Interviewer: What is the target, and where is the binder meant to sit?

Designer: It is a stress responsive protein from Rhodospirillales, possibly one domain of it. The site is mostly helical, with neighbouring strand and loop residues. All structures and binding effects here are predicted, not measured, and may be mistaken.

Interviewer: The target sequence is: MSVFYHVVMMKYRDGADAAFHEKVQEYCQAIQEACAGVLSYDYATNKATRSQGFDYAILARFESEDHHDAYQIDPNHVAMKTFMATQIEKMVVLDCTAS

Our first working design is a 94-residue helical minibinder: NFLLRAIRELLRQVRRELRRLGPTGEIFASALEERVEQRIERARENAESEEEYEEALAEILEEIEENAELFLWMVEEERRAARRLRRRRRRRNQ

The two are predicted to dock like this:
Amino acid sequence: MSVFYHVVMMKYRDGADAAFHEKVQEYCQAIQEACAGVLSYDYATNKATRSQGFDYAILARFESEDHHDAYQIDPNHVAMKTFMATQIEKMVVLDCTAS
Amino acid sequence: NFLLRAIRELLRQVRRELRRLGPTGEIFASALEERVEQRIERARENAESEEEYEEALAEILEEIEENAELFLWMVEEERRAARRLRRRRRRRNQ
């Protein structure tokens, strides 16, 4: 079984305050609880100094690409995306399978 | 005001494109519109000159362009995932 990695790096606008990040954490927890095949799903700060302003990331591992596809349409993920959407200035995504 | 007109025109265009993509697109369009209205209102309240107000409007216009691209991409990613899941379900049901 190949683990499917979903890594999302975000550069936020100035409106992303502590309350905003706390709400994102709540969505991340709901996703972990609701979605099948989530091996891990972490909301993390970037400790690197060469971040180019991408100071936050979602680090997710799924049992398969199929589980990632189900996550993509899950209501909790859609709700999180719509909550975050106007605070995101830029976003970079890495989706891959690793052995 | 030319910048306000440009903002309204771009927002209308982006809403139309997002709505075409389904319910998630409609939600994104509404979120963008709400943020843009908030930004315009704050700019009107905080600007100390017409020049400062126009600079704020130019920033809002740029934000709409960037957000629209991101939102369209996010909705299309969801739609591709939904299509893959539907193909798999059909194969199982045969």
């Amino acid at each position: 079984m190949s683990v499917f990695y979903h890594v999302v790096m975000m550069k936020y606008r100035d409106g992303a305050d502590a309350a905003f990040h706390e709400k994102v954490q709540e969505y991340c927890q709901a996703i972990q609880e609701a979605c099948a095949g989530v091996l891990s799903y972490d909301y993390a700060t970037n400790k690197a100094t060469r971040s180019q302003g991408f100071d936050y990331a979602i680090l997710a591992r799924f049992e398969s690409e199929d589980h990632h596809d189900a996550y993509q349409i899950d209501p909790n993920h859609v709700a999180m995306k719509t909550f975050m959407a106007t605070q995101i200035e830029k976003m970079v995504v890495l989706d891959c399978t690793a052995s | 005001n030319f910048l306000l007109r440009a903002i309204r025109e771009l927002l209308r265009q982006v809403r139309r494109e997002l709505r075409r993509l389904g319910p998630t697109g409609e939600i994104f369009a509404s979120a963008l519109e709400e943020r843009v209205e908030q930004r315009i209102e704050r700019a009107r309240e905080n600007a100390e000159s017409e020049e400062e107000y126009e600079e704020a409007l130019a920033e809002i216009l740029e934000e709409i362009e960037e957000n629209a691209e991101l939102f369209l991409w996010m909705v299309e990613e969801e739609r591709r995932a939904a299509r893959r899941l539907r193909r798999r379900r059909r194969r199982r049901n045969q």

How does changing binder Leu85 to Tyr affect recognition?

Designer: Leu85, in helix 3, lies against target Asp69, Ala70 and Ile73. Predicted recognition suffers. Tyr reaches target Asp66 but leaves Ile73, perhaps sacrificing a useful hydrophobic contact.

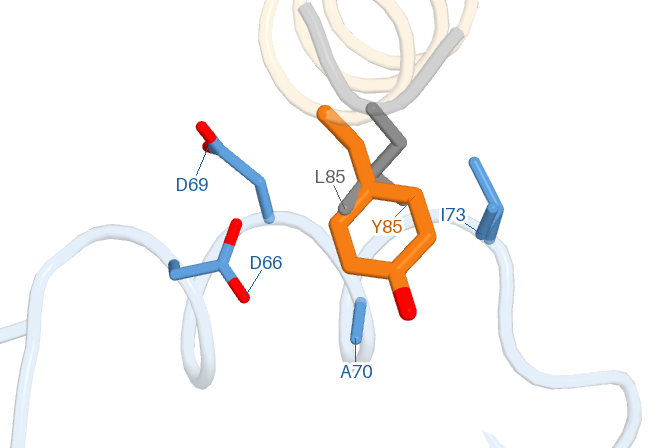
Leu85 to Tyr, with the old side chain gray, the new one orange, and target Asp66, Asp69, Ala70 and Ile73 blue. Throughout, dashed lines are the polar contacts of just the one model drawn; only those that persist from model to model count as bonds in the text.

Interviewer: Which is predicted to bind more tightly, the working design or the mutant with Glu26 to Arg and Ala31 to Leu?

Designer: In helix 2, Glu26 has no lasting contact and Ala31 grazes target Thr86. The mutant is predicted to bind more tightly and becomes the working design. Leu31 meets target Thr82, while Arg26 stays free. Added nonpolar contact may help, though neither substitution is tested alone.

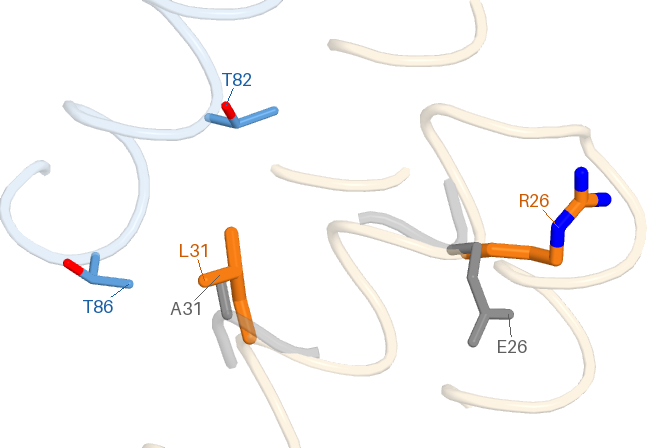
Ala31 to Leu and Glu26 to Arg, with target Thr82 and Thr86.

Interviewer: Is Phe28 to Trp expected to make a better binder?

Designer: Phe28, in helix 2, rests against target Lys81, Thr82 and Ala85. No, the prediction is a far worse one. Trp keeps those partners and hydrogen-bonds to Thr82, but binder Ile27 and Leu31 lose Thr82, and binder Glu77 loses target Gln72. The larger ring probably displaces its neighbours.

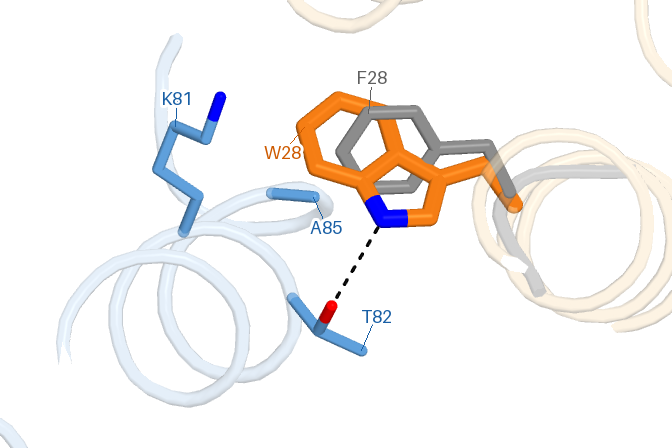
Phe28 to Trp, with target Lys81, Thr82 and Ala85.

Interviewer: How would you categorise Met74 to Ile?

Designer: Met74, in helix 3, touches target Met91 and makes a backbone hydrogen bond to target Lys81. The change is predicted to reduce affinity. Ile touches both without that bond, and binder Leu31 loses target Thr82. A branched side chain may fit less easily than flexible Met.

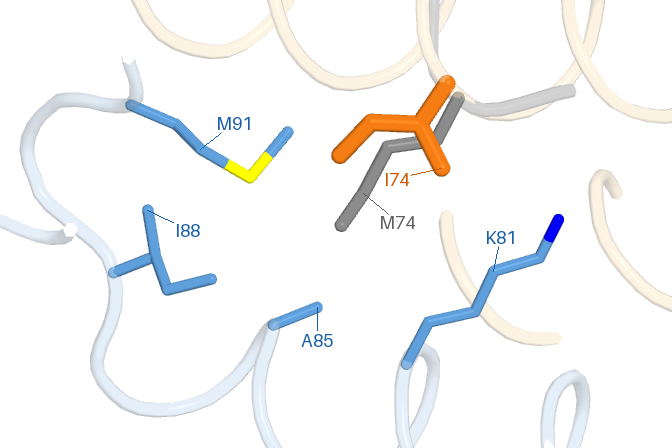
Met74 to Ile, with target Lys81, Ala85, Ile88 and Met91.

Interviewer: Are Phe28 to Pro and Glu63 to Asp likely to reinforce the interaction?

Designer: Phe28 covers target Lys81, Thr82 and Ala85, and Glu63, in helix 3, forms a salt bridge with target Arg13. No, binding is expected to be badly undermined. No reliable placement emerges. Pro could disrupt helix 2, and Asp has less reach, but their effects cannot be separated.

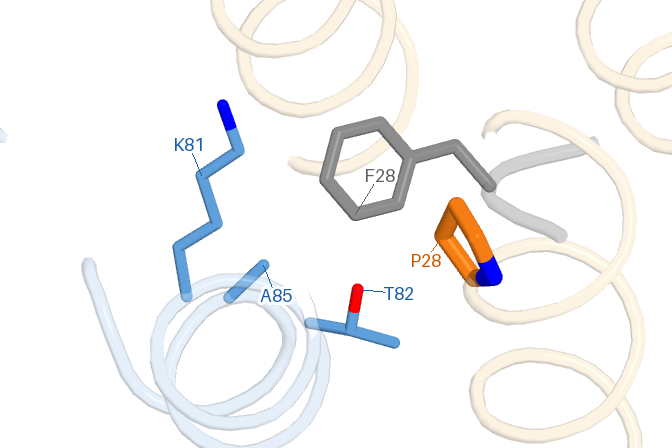
Phe28 to Pro, with target Lys81, Thr82 and Ala85.

Interviewer: What do Arg35 to Ser and Ala82 to Gly do to recognition?

Designer: Arg35, in helix 2, touches target Thr86 near the similarly charged target Arg13, while Ala82, in helix 3, brushes target Ile73. Modelled recognition suffers. The binder sits differently, with Ser35 hydrogen-bonding to target Lys81 and the Gln72 backbone, and Gly82 unengaged. These bonds apparently fail to compensate for the rearrangement.

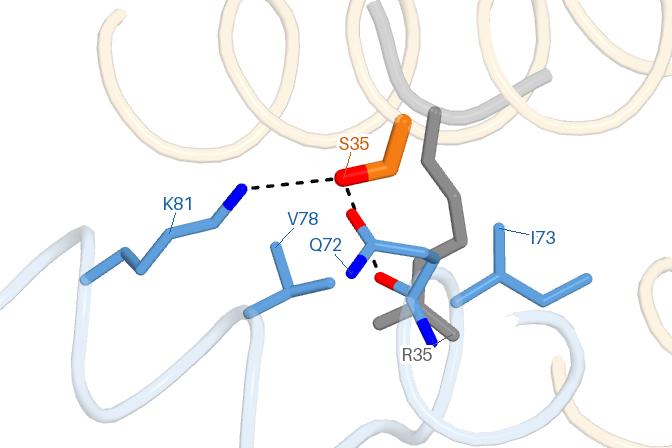
Arg35 to Ser, with the old binder overlaid on the new pose beside target Gln72 and Lys81.

Interviewer: Compare the mutant carrying Phe28 to Val and Leu85 to His with the working design. Which is expected to hold tighter?

Designer: Phe28 meets target Lys81, Thr82 and Ala85, and Leu85 now spans target Asp66, Asp69, Ala70 and Ile73. The working design leads by a wide predicted margin. The mutant cannot be placed with confidence, possibly because two hydrophobic anchors weaken together.

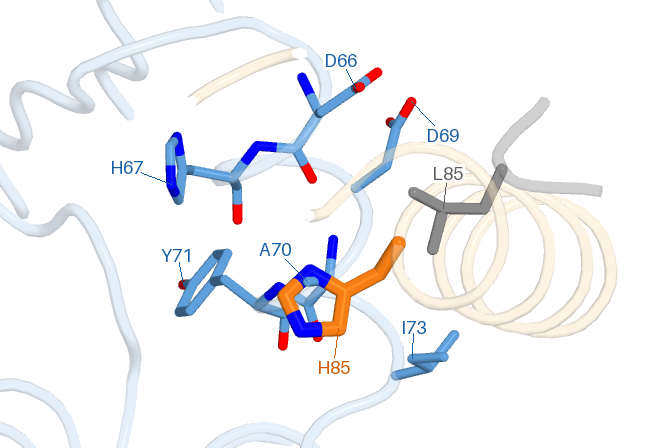
Leu85 to His, overlaid on the earlier pose, with target Asp66, Asp69, Ala70 and Ile73.

Interviewer: Do Glu77 to Ser and Glu78 to Val improve the binder?

Designer: In helix 3, Glu77 touches target Gln72 near the target's negative Asp95, and Glu78 touches target Ile73 and pairs with target Lys81. No, predicted binding is far worse. Ser77 hydrogen-bonds to Lys81 and Val78 keeps Ile73, but the salt bridge goes and binder Met74 leaves target Met91. Those losses may outweigh any relief of repulsion.

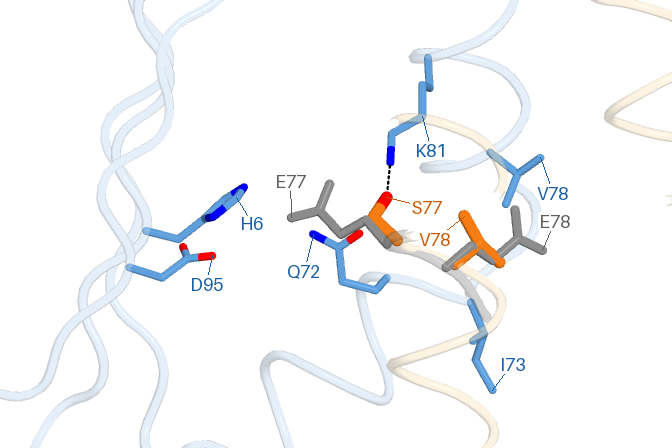
Glu77 to Ser and Glu78 to Val, with target Gln72, Ile73, Lys81 and Asp95.

Interviewer: Is Leu31 to Asn with Ala81 to Lys predicted to be affinity-enhancing, reducing or neutral?

Designer: Leu31 contacts target Thr82, and Ala81, in helix 3, nestles against target Asp69 and Gln72. The pair is computed to be strongly affinity-reducing, with no dependable bound arrangement. Lys may be too bulky, or Asn too polar.

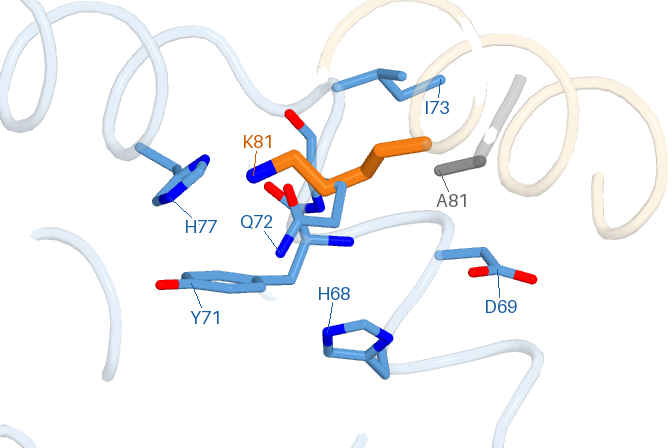
Ala81 to Lys, overlaid on the earlier pose, with target Asp69 and Gln72.

Interviewer: Are Ile27 to Trp and Arg84 to Ser expected to reinforce binding?

Designer: Ile27, in helix 2, touches target Thr82, and Arg84, in helix 3, forms a salt bridge with target Asp69. No, they are predicted to undermine it severely. The binder's position becomes uncertain, so crowding by Trp and loss of the charge pair are only plausible causes.

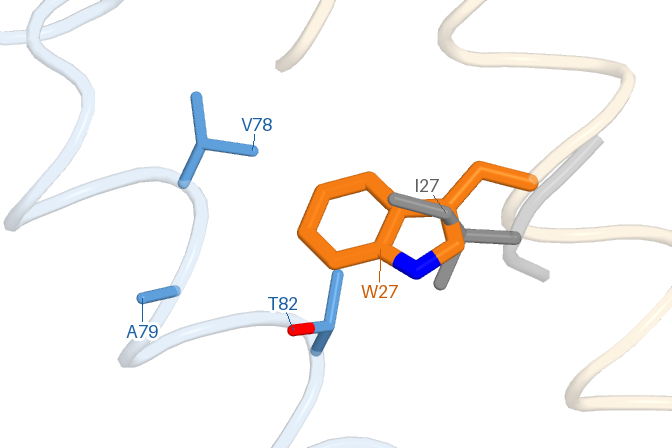
Ile27 to Trp, overlaid on the earlier pose, with target Val78, Ala79 and Thr82.

Interviewer: Help me understand how Thr24 to Tyr affects recognition.

Designer: Thr24, in helix 2, sits against target Val78. Predicted recognition suffers greatly. Tyr keeps that contact, but binder Leu31 loses target Thr82, and binder Glu78 loses its salt bridge to target Lys81. The ring may wedge the surfaces apart.

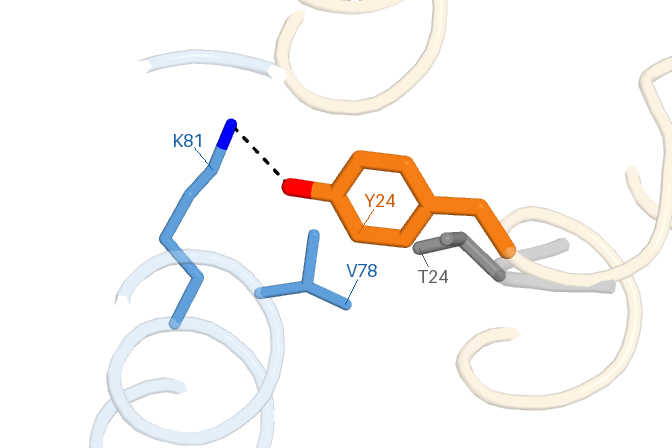
Thr24 to Tyr, with target Val78 and Lys81.

Interviewer: With Gln13 to Glu and Asn67 to Ser, is the mutant or the working design expected to bind more tightly?

Designer: Binder Gln13, in helix 1, has no stable target partner, and Asn67, in helix 3, hydrogen-bonds to target Arg13. The prediction favors the mutant, so both substitutions carry forward. Glu13 remains unengaged and Ser67 only skims Arg13, so the contacts do not explain the gain.

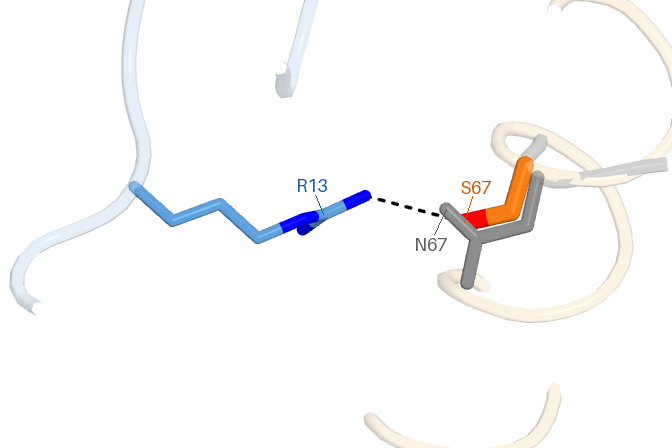
Asn67 to Ser, with target Arg13.

Interviewer: Is Phe71 to Ile expected to give a better binder?

Designer: Phe71, in helix 3, lies over target Ala85 and Thr86. No, a far worse one is predicted. Ile scarcely reaches Ala85, and contacts gained elsewhere seemingly cannot replace the broad ring.

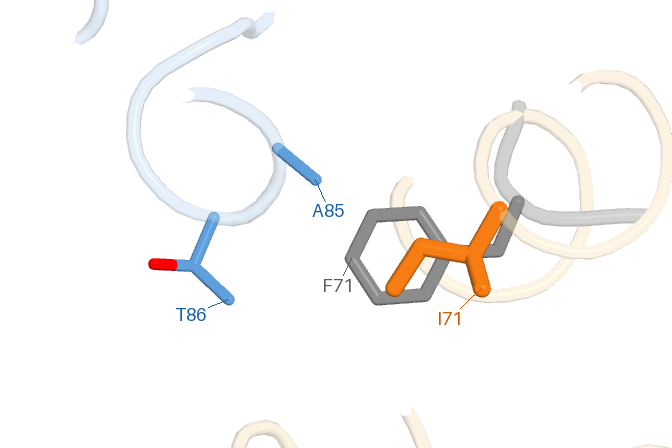
Phe71 to Ile, with target Ala85 and Thr86.

Interviewer: How do you classify Ala82 to Tyr with Arg84 to Met?

Designer: Ala82 grazes target Ile73, and Arg84 pairs with target Asp69. Together the substitutions reduce predicted affinity. Tyr gains firmer contact with Ile73, but Met hardly meets Asp69. The lost salt bridge may cost more than the ring adds.

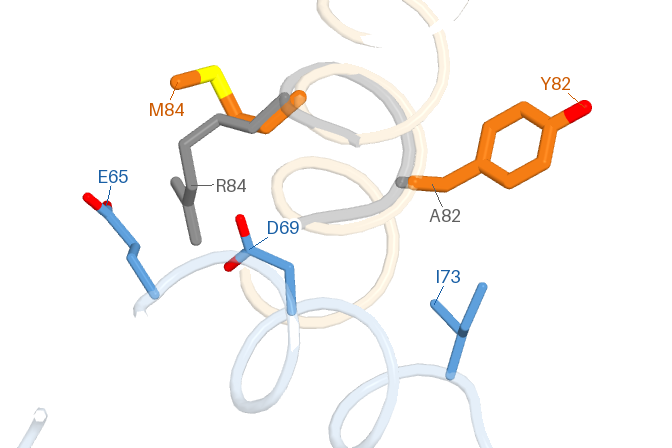
Ala82 to Tyr and Arg84 to Met, with target Glu65, Asp69 and Ile73.

Interviewer: Is the interaction likely to be strengthened by Ile27 to Gly and Phe71 to His?

Designer: Ile27 meets target Thr82, and Phe71 meets target Ala85 and Thr86. No, the interaction is expected to weaken. Gly loses contact, while His touches Ala85 and hydrogen-bonds to its backbone but leaves Thr86. Less hydrophobic coverage at either position could be responsible.

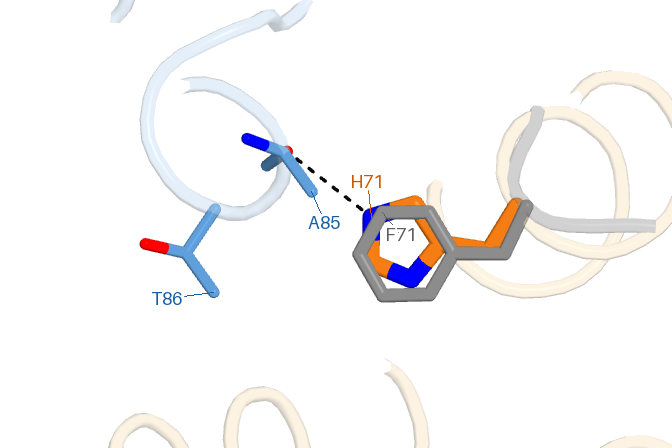
Phe71 to His, with target Ala85 and Thr86.

Interviewer: How does recognition respond to Leu70 to Gln and Arg92 to Lys?

Designer: In helix 3, Leu70 lies against target Ile88 and Met91, and Arg92 brushes target Asp66. Computed recognition suffers. Gln trades that packing for a hydrogen bond to the Ile88 backbone, Lys92 is unengaged, and helix 2 contacts shift. The nonpolar patch probably prefers Leu, though that substitution is not isolated.

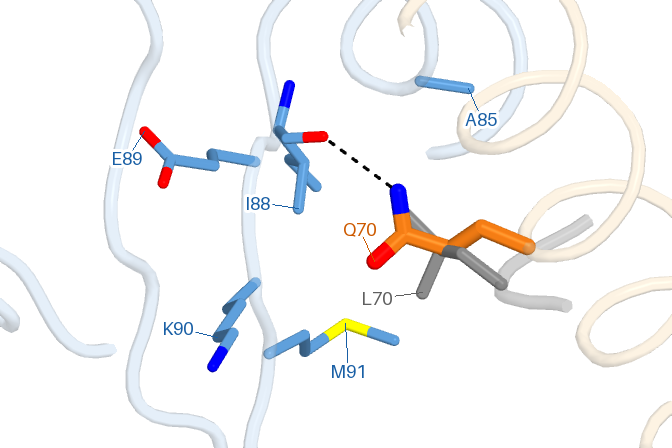
Leu70 to Gln, with target Ile88 and Met91.

Interviewer: Which is predicted to bind more tightly, the Thr24 to Ala mutant or the working design?

Designer: Thr24 now only skims target Val78, Lys81 and Thr82. The mutant comes out ahead in the prediction and becomes the working design. Ala lightly touches Val78 and Thr82. Binder Phe28 leaves Lys81 and Thr82 and joins binder Leu32 on target Thr86, binder Leu31 loses Thr82, and binder Arg35 hydrogen-bonds to the backbone of target Asp14. A smaller side chain may let helix 2 settle differently.

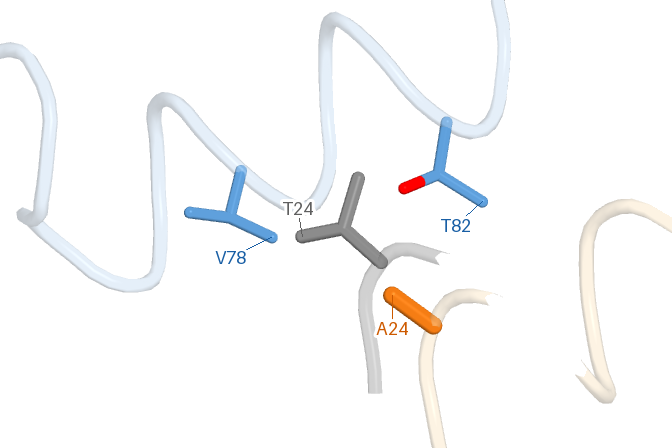
Thr24 to Ala, with the old binder overlaid on the new pose beside target Val78 and Thr82.

Interviewer: Is Arg92 to Phe expected to make it a better binder?

Designer: Arg92 now forms a salt bridge with target Asp66. No, predicted binding is about the same, and Arg stays. Phe makes no lasting contact, suggesting that this bridge near the binder's end is dispensable.

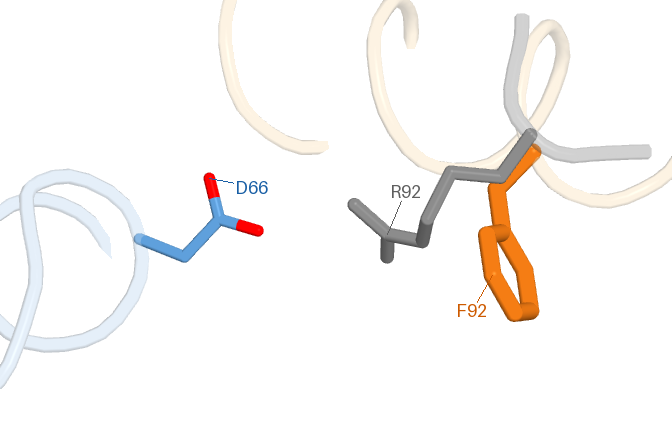
Arg92 to Phe, with target Asp66.

Interviewer: Which design comes out best overall?

Designer: The one carrying Gln13 to Glu, Thr24 to Ala, Glu26 to Arg, Ala31 to Leu and Asn67 to Ser. It is predicted to bind far better than the start, with a confidently modelled interface.

Its sequence is: NFLLRAIRELLREVRRELRRLGPAGRIFASLLEERVEQRIERARENAESEEEYEEALAEILEEIEESAELFLWMVEEERRAARRLRRRRRRRNQ

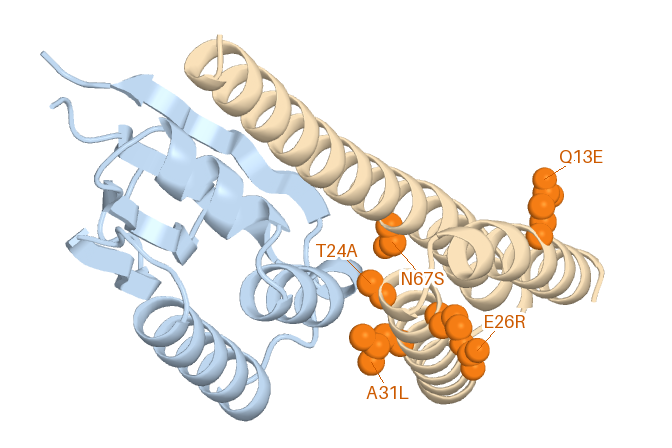
The final complex, with the target pale blue, the binder pale orange and side chains that differ from the start as orange spheres.

Interviewer: So what does this target want from a binder?

Designer: The predictions favor a hydrophobic face across helices 2 and 3. Binder Ile27, Phe28, Leu32 and Phe71 cover target Thr82, Ala85 and Thr86. Binder Leu70, Trp73 and Met74 gather around target Met91, and binder Leu85 lies by target Ala70. Single substitutions support Phe at 28 and 71, Met at 74, Leu at 85 and a small residue at 24.

Around that face, the predictions favor complementary charges: binder Arg84 and Arg88 at the acidic patch of target Glu65, Asp66 and Asp69, and binder Glu66 beside target Arg13. They also lean toward keeping binder Glu78 and a small Ala81, though all of this rests on contacts or paired substitutions.

They disfavor bulkier residues at binder positions 24 and 28, losing the ring at 71, and giving up hydrophobic packing merely to gain a hydrogen bond.